# Substitutions in a minibinder against a bacterial nuclease

The target is a bacterial nuclease of the SNase domain family: MSKRIIYLLVGLTALLLACGKNPPPQTERKGEPCVVERVLDGDTFVCKLQNGQEEKVRLIGVDTPESSANQKAHRDAERSGRSLEEIISMGKEAKAFTQSILKKGTTVYLETDVQKRDKYGRLLAYVWLEDGRMLNKVLVEEGYAQVYTVPPNVKYQDILLAAQRKAVQQKKGMWR

The starting design is a minibinder of 63 residues: MLTEKEKKMEEELFKAYEEYVPETGLYKELLDENFAQYFQQYLDNGYSPEEMIELMEAYLESQ

Computed backbone of the complex, before any changes:
Amino acid sequence: MSKRIIYLLVGLTALLLACGKNPPPQTERKGEPCVVERVLDGDTFVCKLQNGQEEKVRLIGVDTPESSANQKAHRDAERSGRSLEEIISMGKEAKAFTQSILKKGTTVYLETDVQKRDKYGRLLAYVWLEDGRMLNKVLVEEGYAQVYTVPPNVKYQDILLAAQRKAVQQKKGMWR
Amino acid sequence: MLTEKEKKMEEELFKAYEEYVPETGLYKELLDENFAQYFQQYLDNGYSPEEMIELMEAYLESQ
């Protein structure tokens, strides 16, 4: 056997041993697991923590159009110059998209920032999917949400702003 | 556009800011810049002037 064959076998064996022995510690999961119950709006849903407590979760750093004719929808229509019907249509699209990802029984991981709850008691979170994507970012990338920054919760602001620039350039969703 | 009530609340917030953060030139300058940028979001979320100052101070401390 040549010395070259021995080095190849040793290199392959070392790789297999590293893969088969001890995987790295799982530190990539960010936040508390929560099982989805229902979606309330494109940026808001209900899930159940491991202790059985229901939480109303609001996505940090993003805002989706309202899916119903409420006071906020009317205000958004006035400020944007869009019709109320256009606002609600976009909000229903954003809600449907979030529902397609957050099906009942789906596990997500809630990462909080400096401010844990808003004035209304909603849990403020970055929402991590099992595939490793951040739902907040996905909504912005697809043009279903726009960046909506409310300090002190700015941990991923640069990532969300970059996602919005890309969605605008690609004419995604609301940027069509 | 800010309403007259919202303009009055903005004035109260700057007055409260001067009370809580007097003579901290660097922090005052940073807070004023960040406050102006996010004032509408705080109003839309129903925060009082005092709550807005607390949230902005938490922001500056987290930087």

The site is built mostly from target loops. One stretch carries Q115, K119 and Y120, and another presents a largely nonpolar surface made of Y148, T149, V150, P151, P152 and V154. Nearby, a target helix displays the positively charged K72, R75 and R79.

The binder meets this site with helix 2, helix 3 and the loop between them. Every substitution below is made in the binder, and each mutant is compared with the template, meaning the best design up to that point. All structures and effects on binding come from computation, and none has been measured.

## The end of helix 2 and the adjoining loop

The first mutant, G46V, is computed to be strongly unfavorable. In the template, G46 sits just after helix 2 and forms a backbone hydrogen bond with target K119. With valine there, the binder can no longer be placed reliably on the target. Glycine allows backbone angles that are costly for a β-branched residue, so the turn probably depends on that freedom. The starting design remains the template.

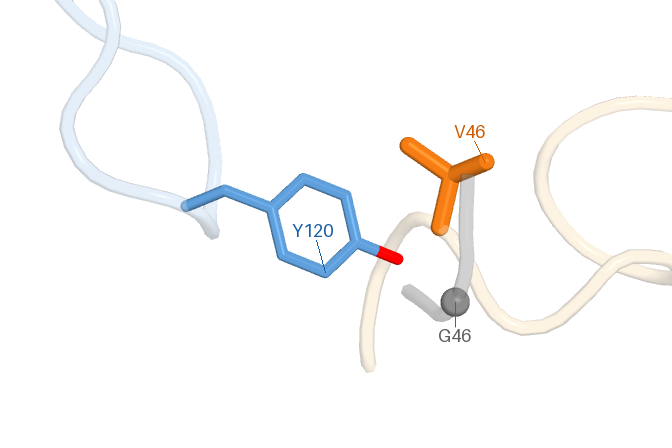
G46V laid onto the template's pose near target Y120, with the old residue in gray, the new one in orange and the target in blue. Throughout, dashed lines are the polar contacts of just the one model drawn; the text goes by what most predictions agree on, which may be fewer bonds.

With Q41N and N45M together, predicted affinity increases. Binder Q41 lies against target Y148; the shorter N41 keeps this contact and adds a backbone hydrogen bond with Y148 and a hydrogen bond to the backbone of target T149. One turn along helix 2, M45 preserves the backbone hydrogen bond with target Y120 and exchanges a hydrogen bond to Y148 for packing, which suits a flexible, nonpolar side chain beside an aromatic ring. Either substitution could account for the gain, and both enter the template.

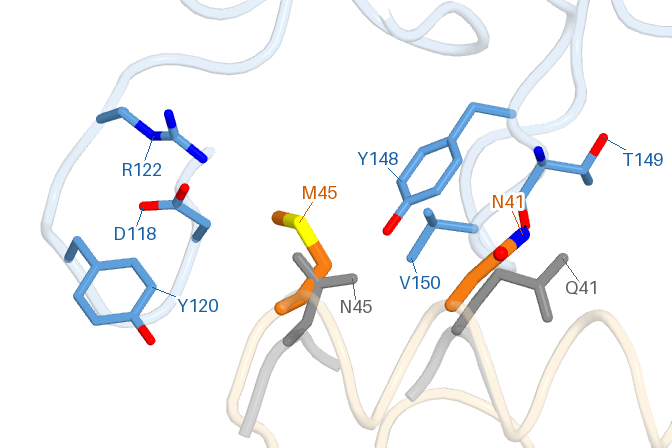
Q41N and N45M among target D118, Y120, R122, Y148, T149 and V150.

D44E leaves predicted affinity essentially unchanged. In the new template, D44 on helix 2 forms salt bridges with target R75 and R79. The longer glutamate keeps the bridge to R79 and gains a hydrogen bond to target Y148, but it loses R75 and approaches the like charge of target D76. These effects plausibly cancel, and D44 stays.

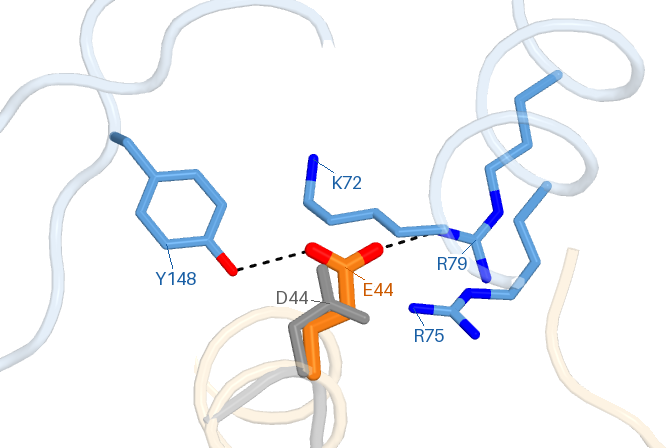
D44E with target K72, R75, R79 and Y148, the template laid onto the mutant's pose.

## Helices 2 and 3 against the target loops

Combining L55I and Y59R in helix 3 decreases predicted affinity sharply. In the template, L55 rests against target Q115 and P152, while Y59 covers target P151, P152 and V154. The mutant has no dependable docked arrangement. Isoleucine branches closer to the backbone than leucine, and arginine replaces a ring well suited to lying on prolines with a charged chain, so either could disturb the fit. Neither is kept.

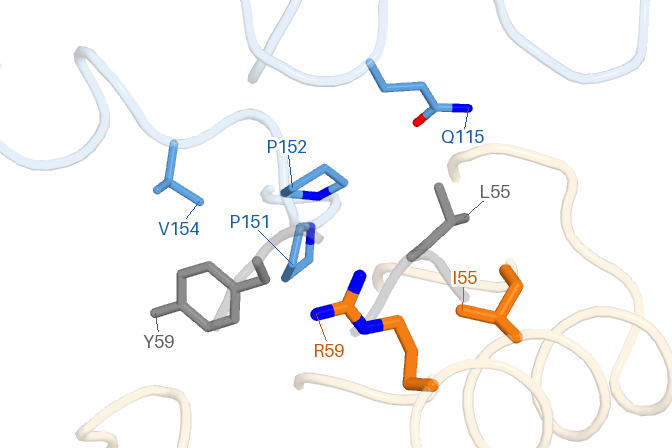
L55I and Y59R laid onto the template's pose, with target Q115, P151, P152 and V154.

The single substitution N41R is computed to be highly unfavorable. Arginine lies along target Y148, T149 and V150 and retains the hydrogen bond to the T149 backbone, but the backbone hydrogen bond with Y148 disappears. Binder M45 also shifts from target Y148 to V150. The long side chain appears to upset the arrangement around Y148 even as it touches more of the target. The template keeps N41.

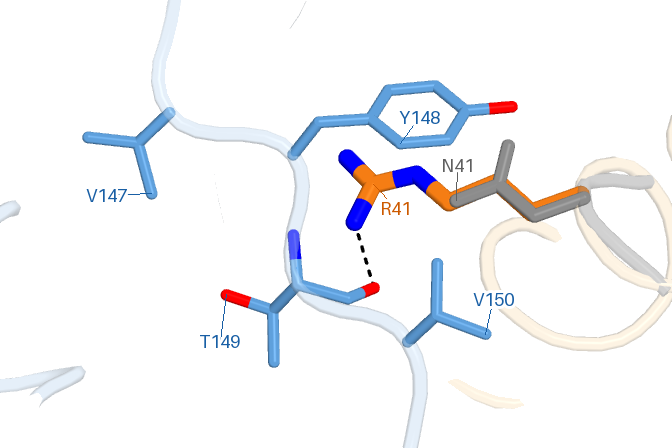
N41R beside target V147, Y148, T149 and V150, the template laid onto the mutant's pose.

In the loop joining the two helices, Y47N brings a large decrease in predicted affinity. Binder Y47 hydrogen bonds to target Q115 and leans on target K119, whereas the mutant yields no trustworthy model of the complex. Asparagine can also form hydrogen bonds, but it probably lacks the reach and the flat surface to serve both partners. Y47 is retained.

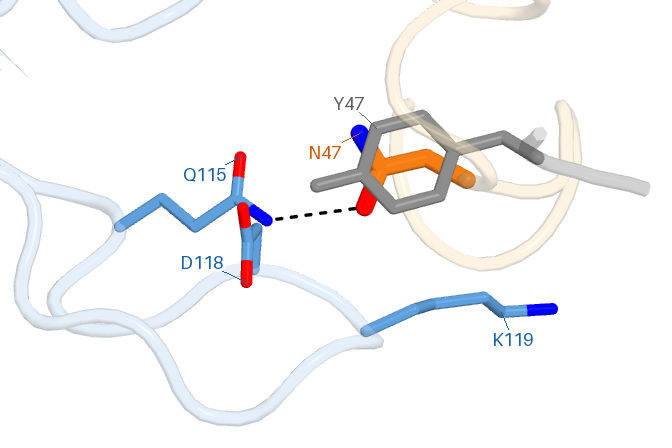
Y47N with target Q115, D118 and K119.

The next mutant pairs M45V with Q63W, and predicted affinity decreases. V45 keeps the backbone hydrogen bond with target Y120 but loses methionine's packing against target Y148, presumably because it is too short. At the binder's C terminus, Q63 only grazes target V154, and W63 makes no lasting contact. The lost packing is the likelier cause, although the pair does not separate the two effects. Both substitutions are set aside.

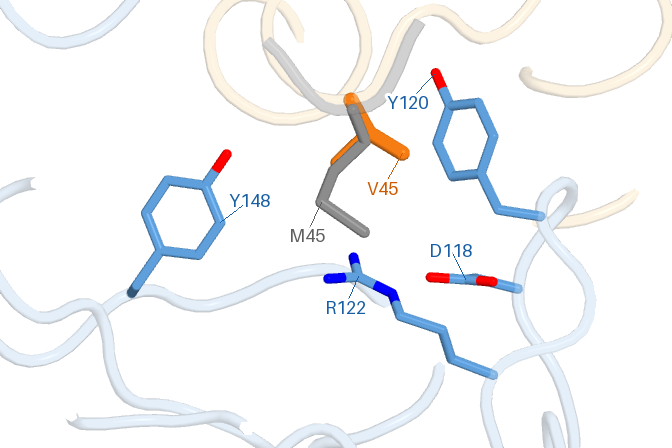
M45V with target D118, Y120, R122 and Y148.

L55Y with Y59V is computed to be very unfavorable. In effect, the pair moves an aromatic ring one turn back along helix 3. The template's contacts with target Q115, P151, P152 and V154 give way to an uncertain placement of the whole binder. Crowding at position 55 and lost coverage at position 59 are both possible, and the template is unchanged.

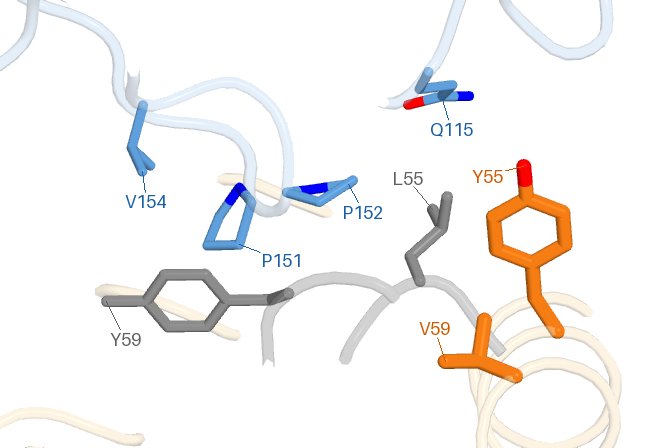
L55Y and Y59V laid onto the template's pose, with target Q115, P151, P152 and V154.

When L55Y is made alone, predicted affinity again decreases steeply. Even with Y59 present, no reliable complex emerges, so tyrosine at position 55 is sufficient for a large loss. Leucine's place against target Q115 and P152 may be too confined for the ring. The result does not reveal what Y59V would do by itself. L55 stays.

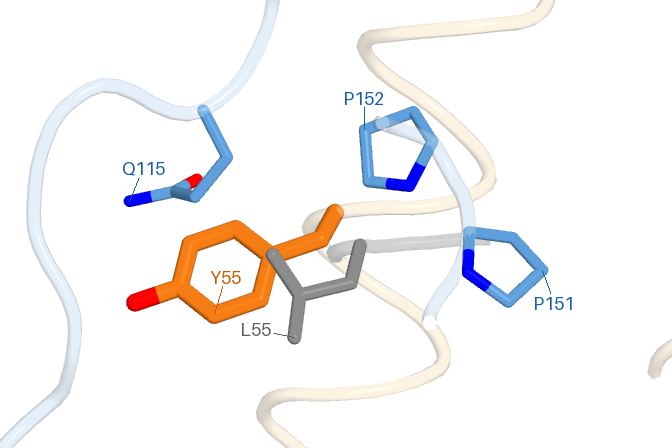
L55Y with target Q115, P151 and P152.

## The binder's framework and the edges of the site

P49L is computed to be favorable. Position 49 lies near the start of helix 3, and neither proline nor leucine makes a persistent contact with the target, so the contacts do not explain the gain. An effect on how the helix begins or packs is conceivable. L49 joins the template.

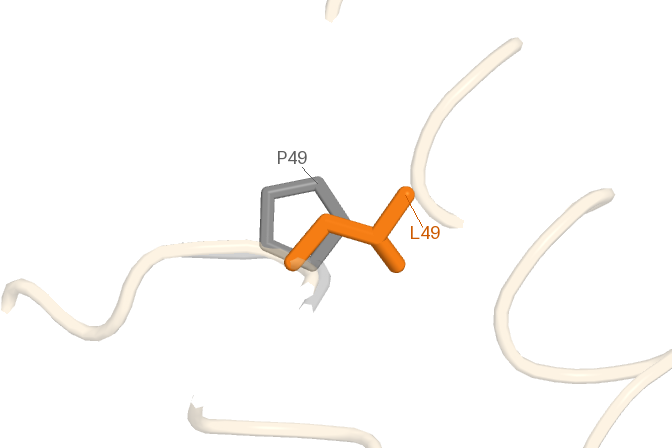
P49L, with no target residue near enough to be drawn.

Predicted affinity decreases greatly when Q40E and Y47D are introduced together. On helix 2, Q40 lies against target R79, which E40 only brushes. D47 loses tyrosine's hydrogen bond to target Q115 and scarcely reaches target K119. Meanwhile, binder D44 comes against target K72 and close to the like charge of target D76. The earlier Y47N mutant suggests that losing the ring matters, although E40 may contribute. Neither new carboxylate forms a salt bridge with its basic neighbor, and neither is carried forward.

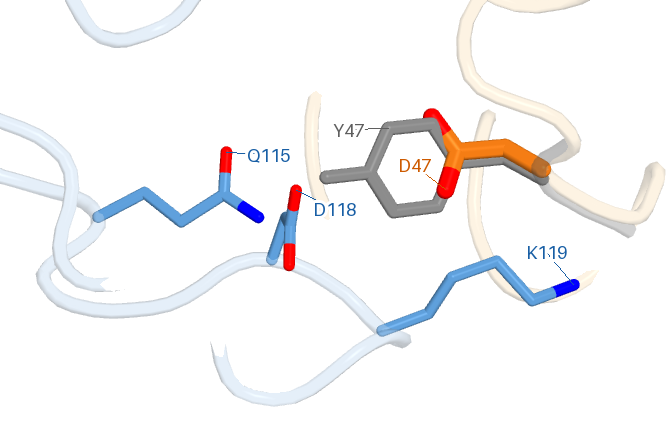
Y47D with target Q115, D118 and K119.

L30D and Q40F, both in helix 2, together increase predicted affinity. Their own contacts are slight: D30 just reaches target Q157, where L30 has no regular partner, and F40 touches target R79 more lightly than Q40 does. The clearer changes occur elsewhere. Binder Y38 gains a hydrogen bond to target Q157, and binder D44 trades its salt bridge with target R79 for one with K72 while gaining a hydrogen bond to Y148. A small resettling of the helix may underlie the gain, which cannot be assigned to either substitution alone. Both pass into the template.

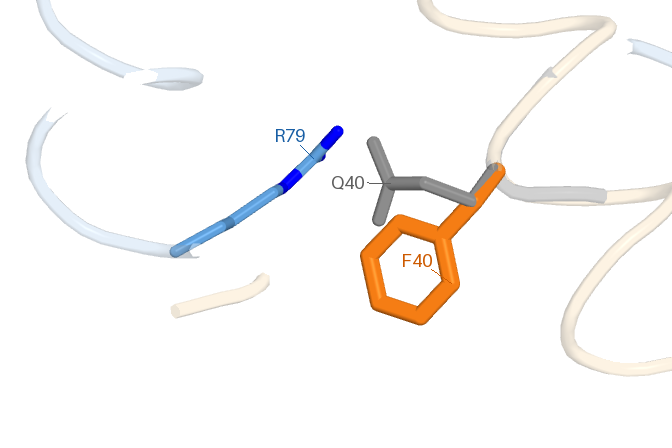
Q40F beside target R79.

In helix 1, P22K is computed to be favorable. Neither residue holds a contact with the target, so the interface offers no direct explanation. Proline lacks the amide hydrogen used in helical hydrogen bonding, and lysine may therefore give a more regular helix. K22 is carried forward.

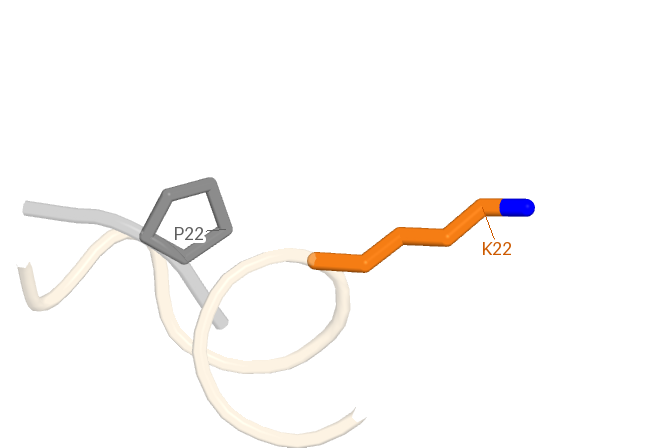
P22K with the template laid onto the mutant's pose and no target residue close enough to be drawn.

## The surface around target V150 and P152

Y42I causes predicted affinity to decrease sharply. From helix 2, Y42 lies against target V150 and P151 and hydrogen bonds to the P151 backbone. With isoleucine, the binder's position on the target becomes uncertain. Isoleucine has neither a ring nor a hydroxyl, which suggests that nonpolar character alone is insufficient here. The template keeps Y42.

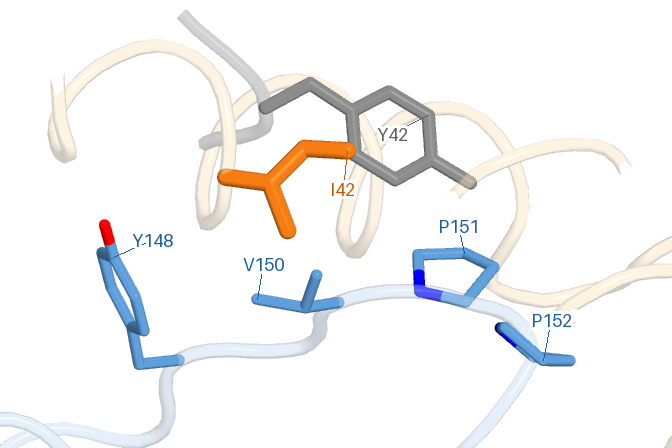
Y42I laid onto the template's pose, with target Y148, V150, P151 and P152.

The mutant carrying M45F and Y47W is computed to be strongly unfavorable. F45 spreads across target R58, D118, Y148 and V150 but loses the backbone hydrogen bond with target Y120. W47 lies against target D118 and K119 but lacks tyrosine's hydrogen bond to target Q115. Binder D44 also moves clear of the like charge of target D63. The broader packing apparently fails to repay the lost hydrogen bonds, although the share of each substitution is unknown. Neither is kept.

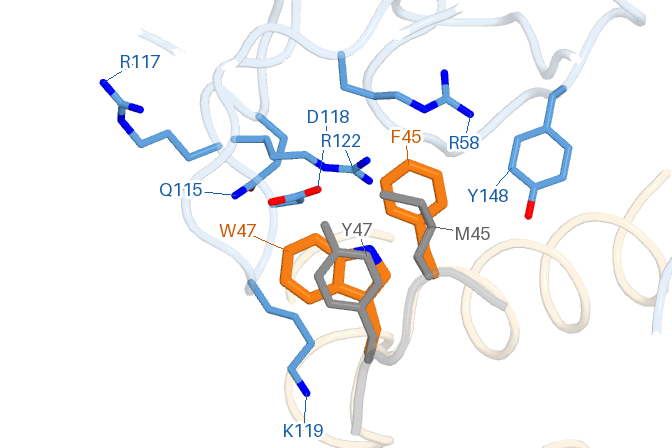
M45F and Y47W among target R58, Q115, R117, D118, K119, R122 and Y148.

M1N with A58W is computed to be roughly neutral. At the binder's N terminus, N1 gives up a faint contact between M1 and target E78. On helix 3, W58 keeps alanine's contact with target P152 and extends to target V114 and Q115. There seems to be room for a large residue here, but the pair brings no clear benefit, and the template stands.

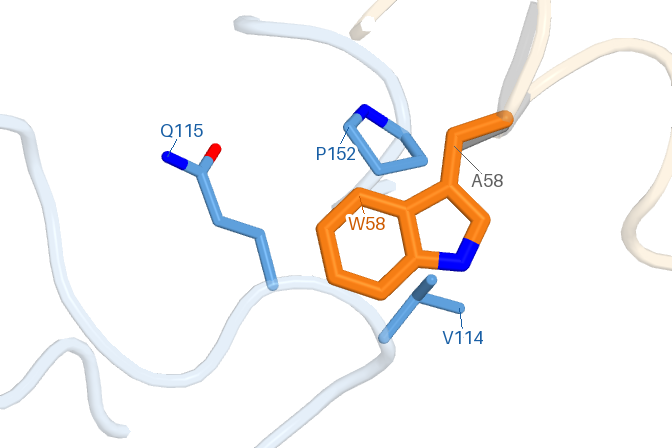
A58W with target V114, Q115 and P152.

## The interface as a whole

The best design of the series carries P22K, L30D, Q40F, Q41N, N45M and P49L. Its predicted affinity is far higher than that of the starting design, and its interface is modelled with confidence.

Its sequence is: MLTEKEKKMEEELFKAYEEYVKETGLYKEDLDENFAQYFFNYLDMGYSLEEMIELMEAYLESQ

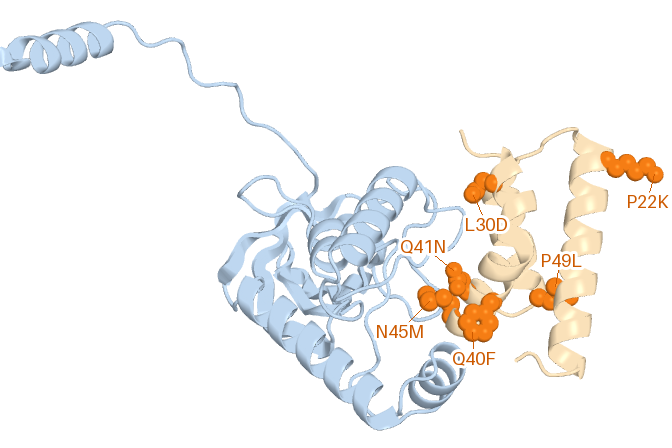
The whole final complex, with the target in pale blue, the binder in pale orange and the side chains that differ from the start as orange spheres.

The predictions favor a binder that covers the target's T149 to V154 stretch with aromatic and nonpolar side chains, here Y38, Y42, L55 and Y59. Single substitutions support tyrosine at position 42, where it combines packing with a hydrogen bond, and leucine at 55. The case for Y59 rests on its contacts and on double mutants, and that for Y38 on contacts alone.

Around target Y148, the favored combination is a short amide at binder position 41 and a flexible, nonpolar methionine at 45. Facing target Q115 and K119, the predictions prefer glycine at 46 and tyrosine at 47, while binder E51 supplies a salt bridge to K119. Aspartate and glutamate at 44 serve about equally against the target's basic helix. Away from the interface, lysine at 22 and leucine at 49 are each favored over proline.

The changes to avoid, according to the predictions, are valine in the glycine turn, smaller side chains in place of Y42 or Y47, arginine at 41, tyrosine at 55, and larger rings at 45 and 47 together. At this site, added bulk is expected to be a poor exchange for a well-placed hydrogen bond.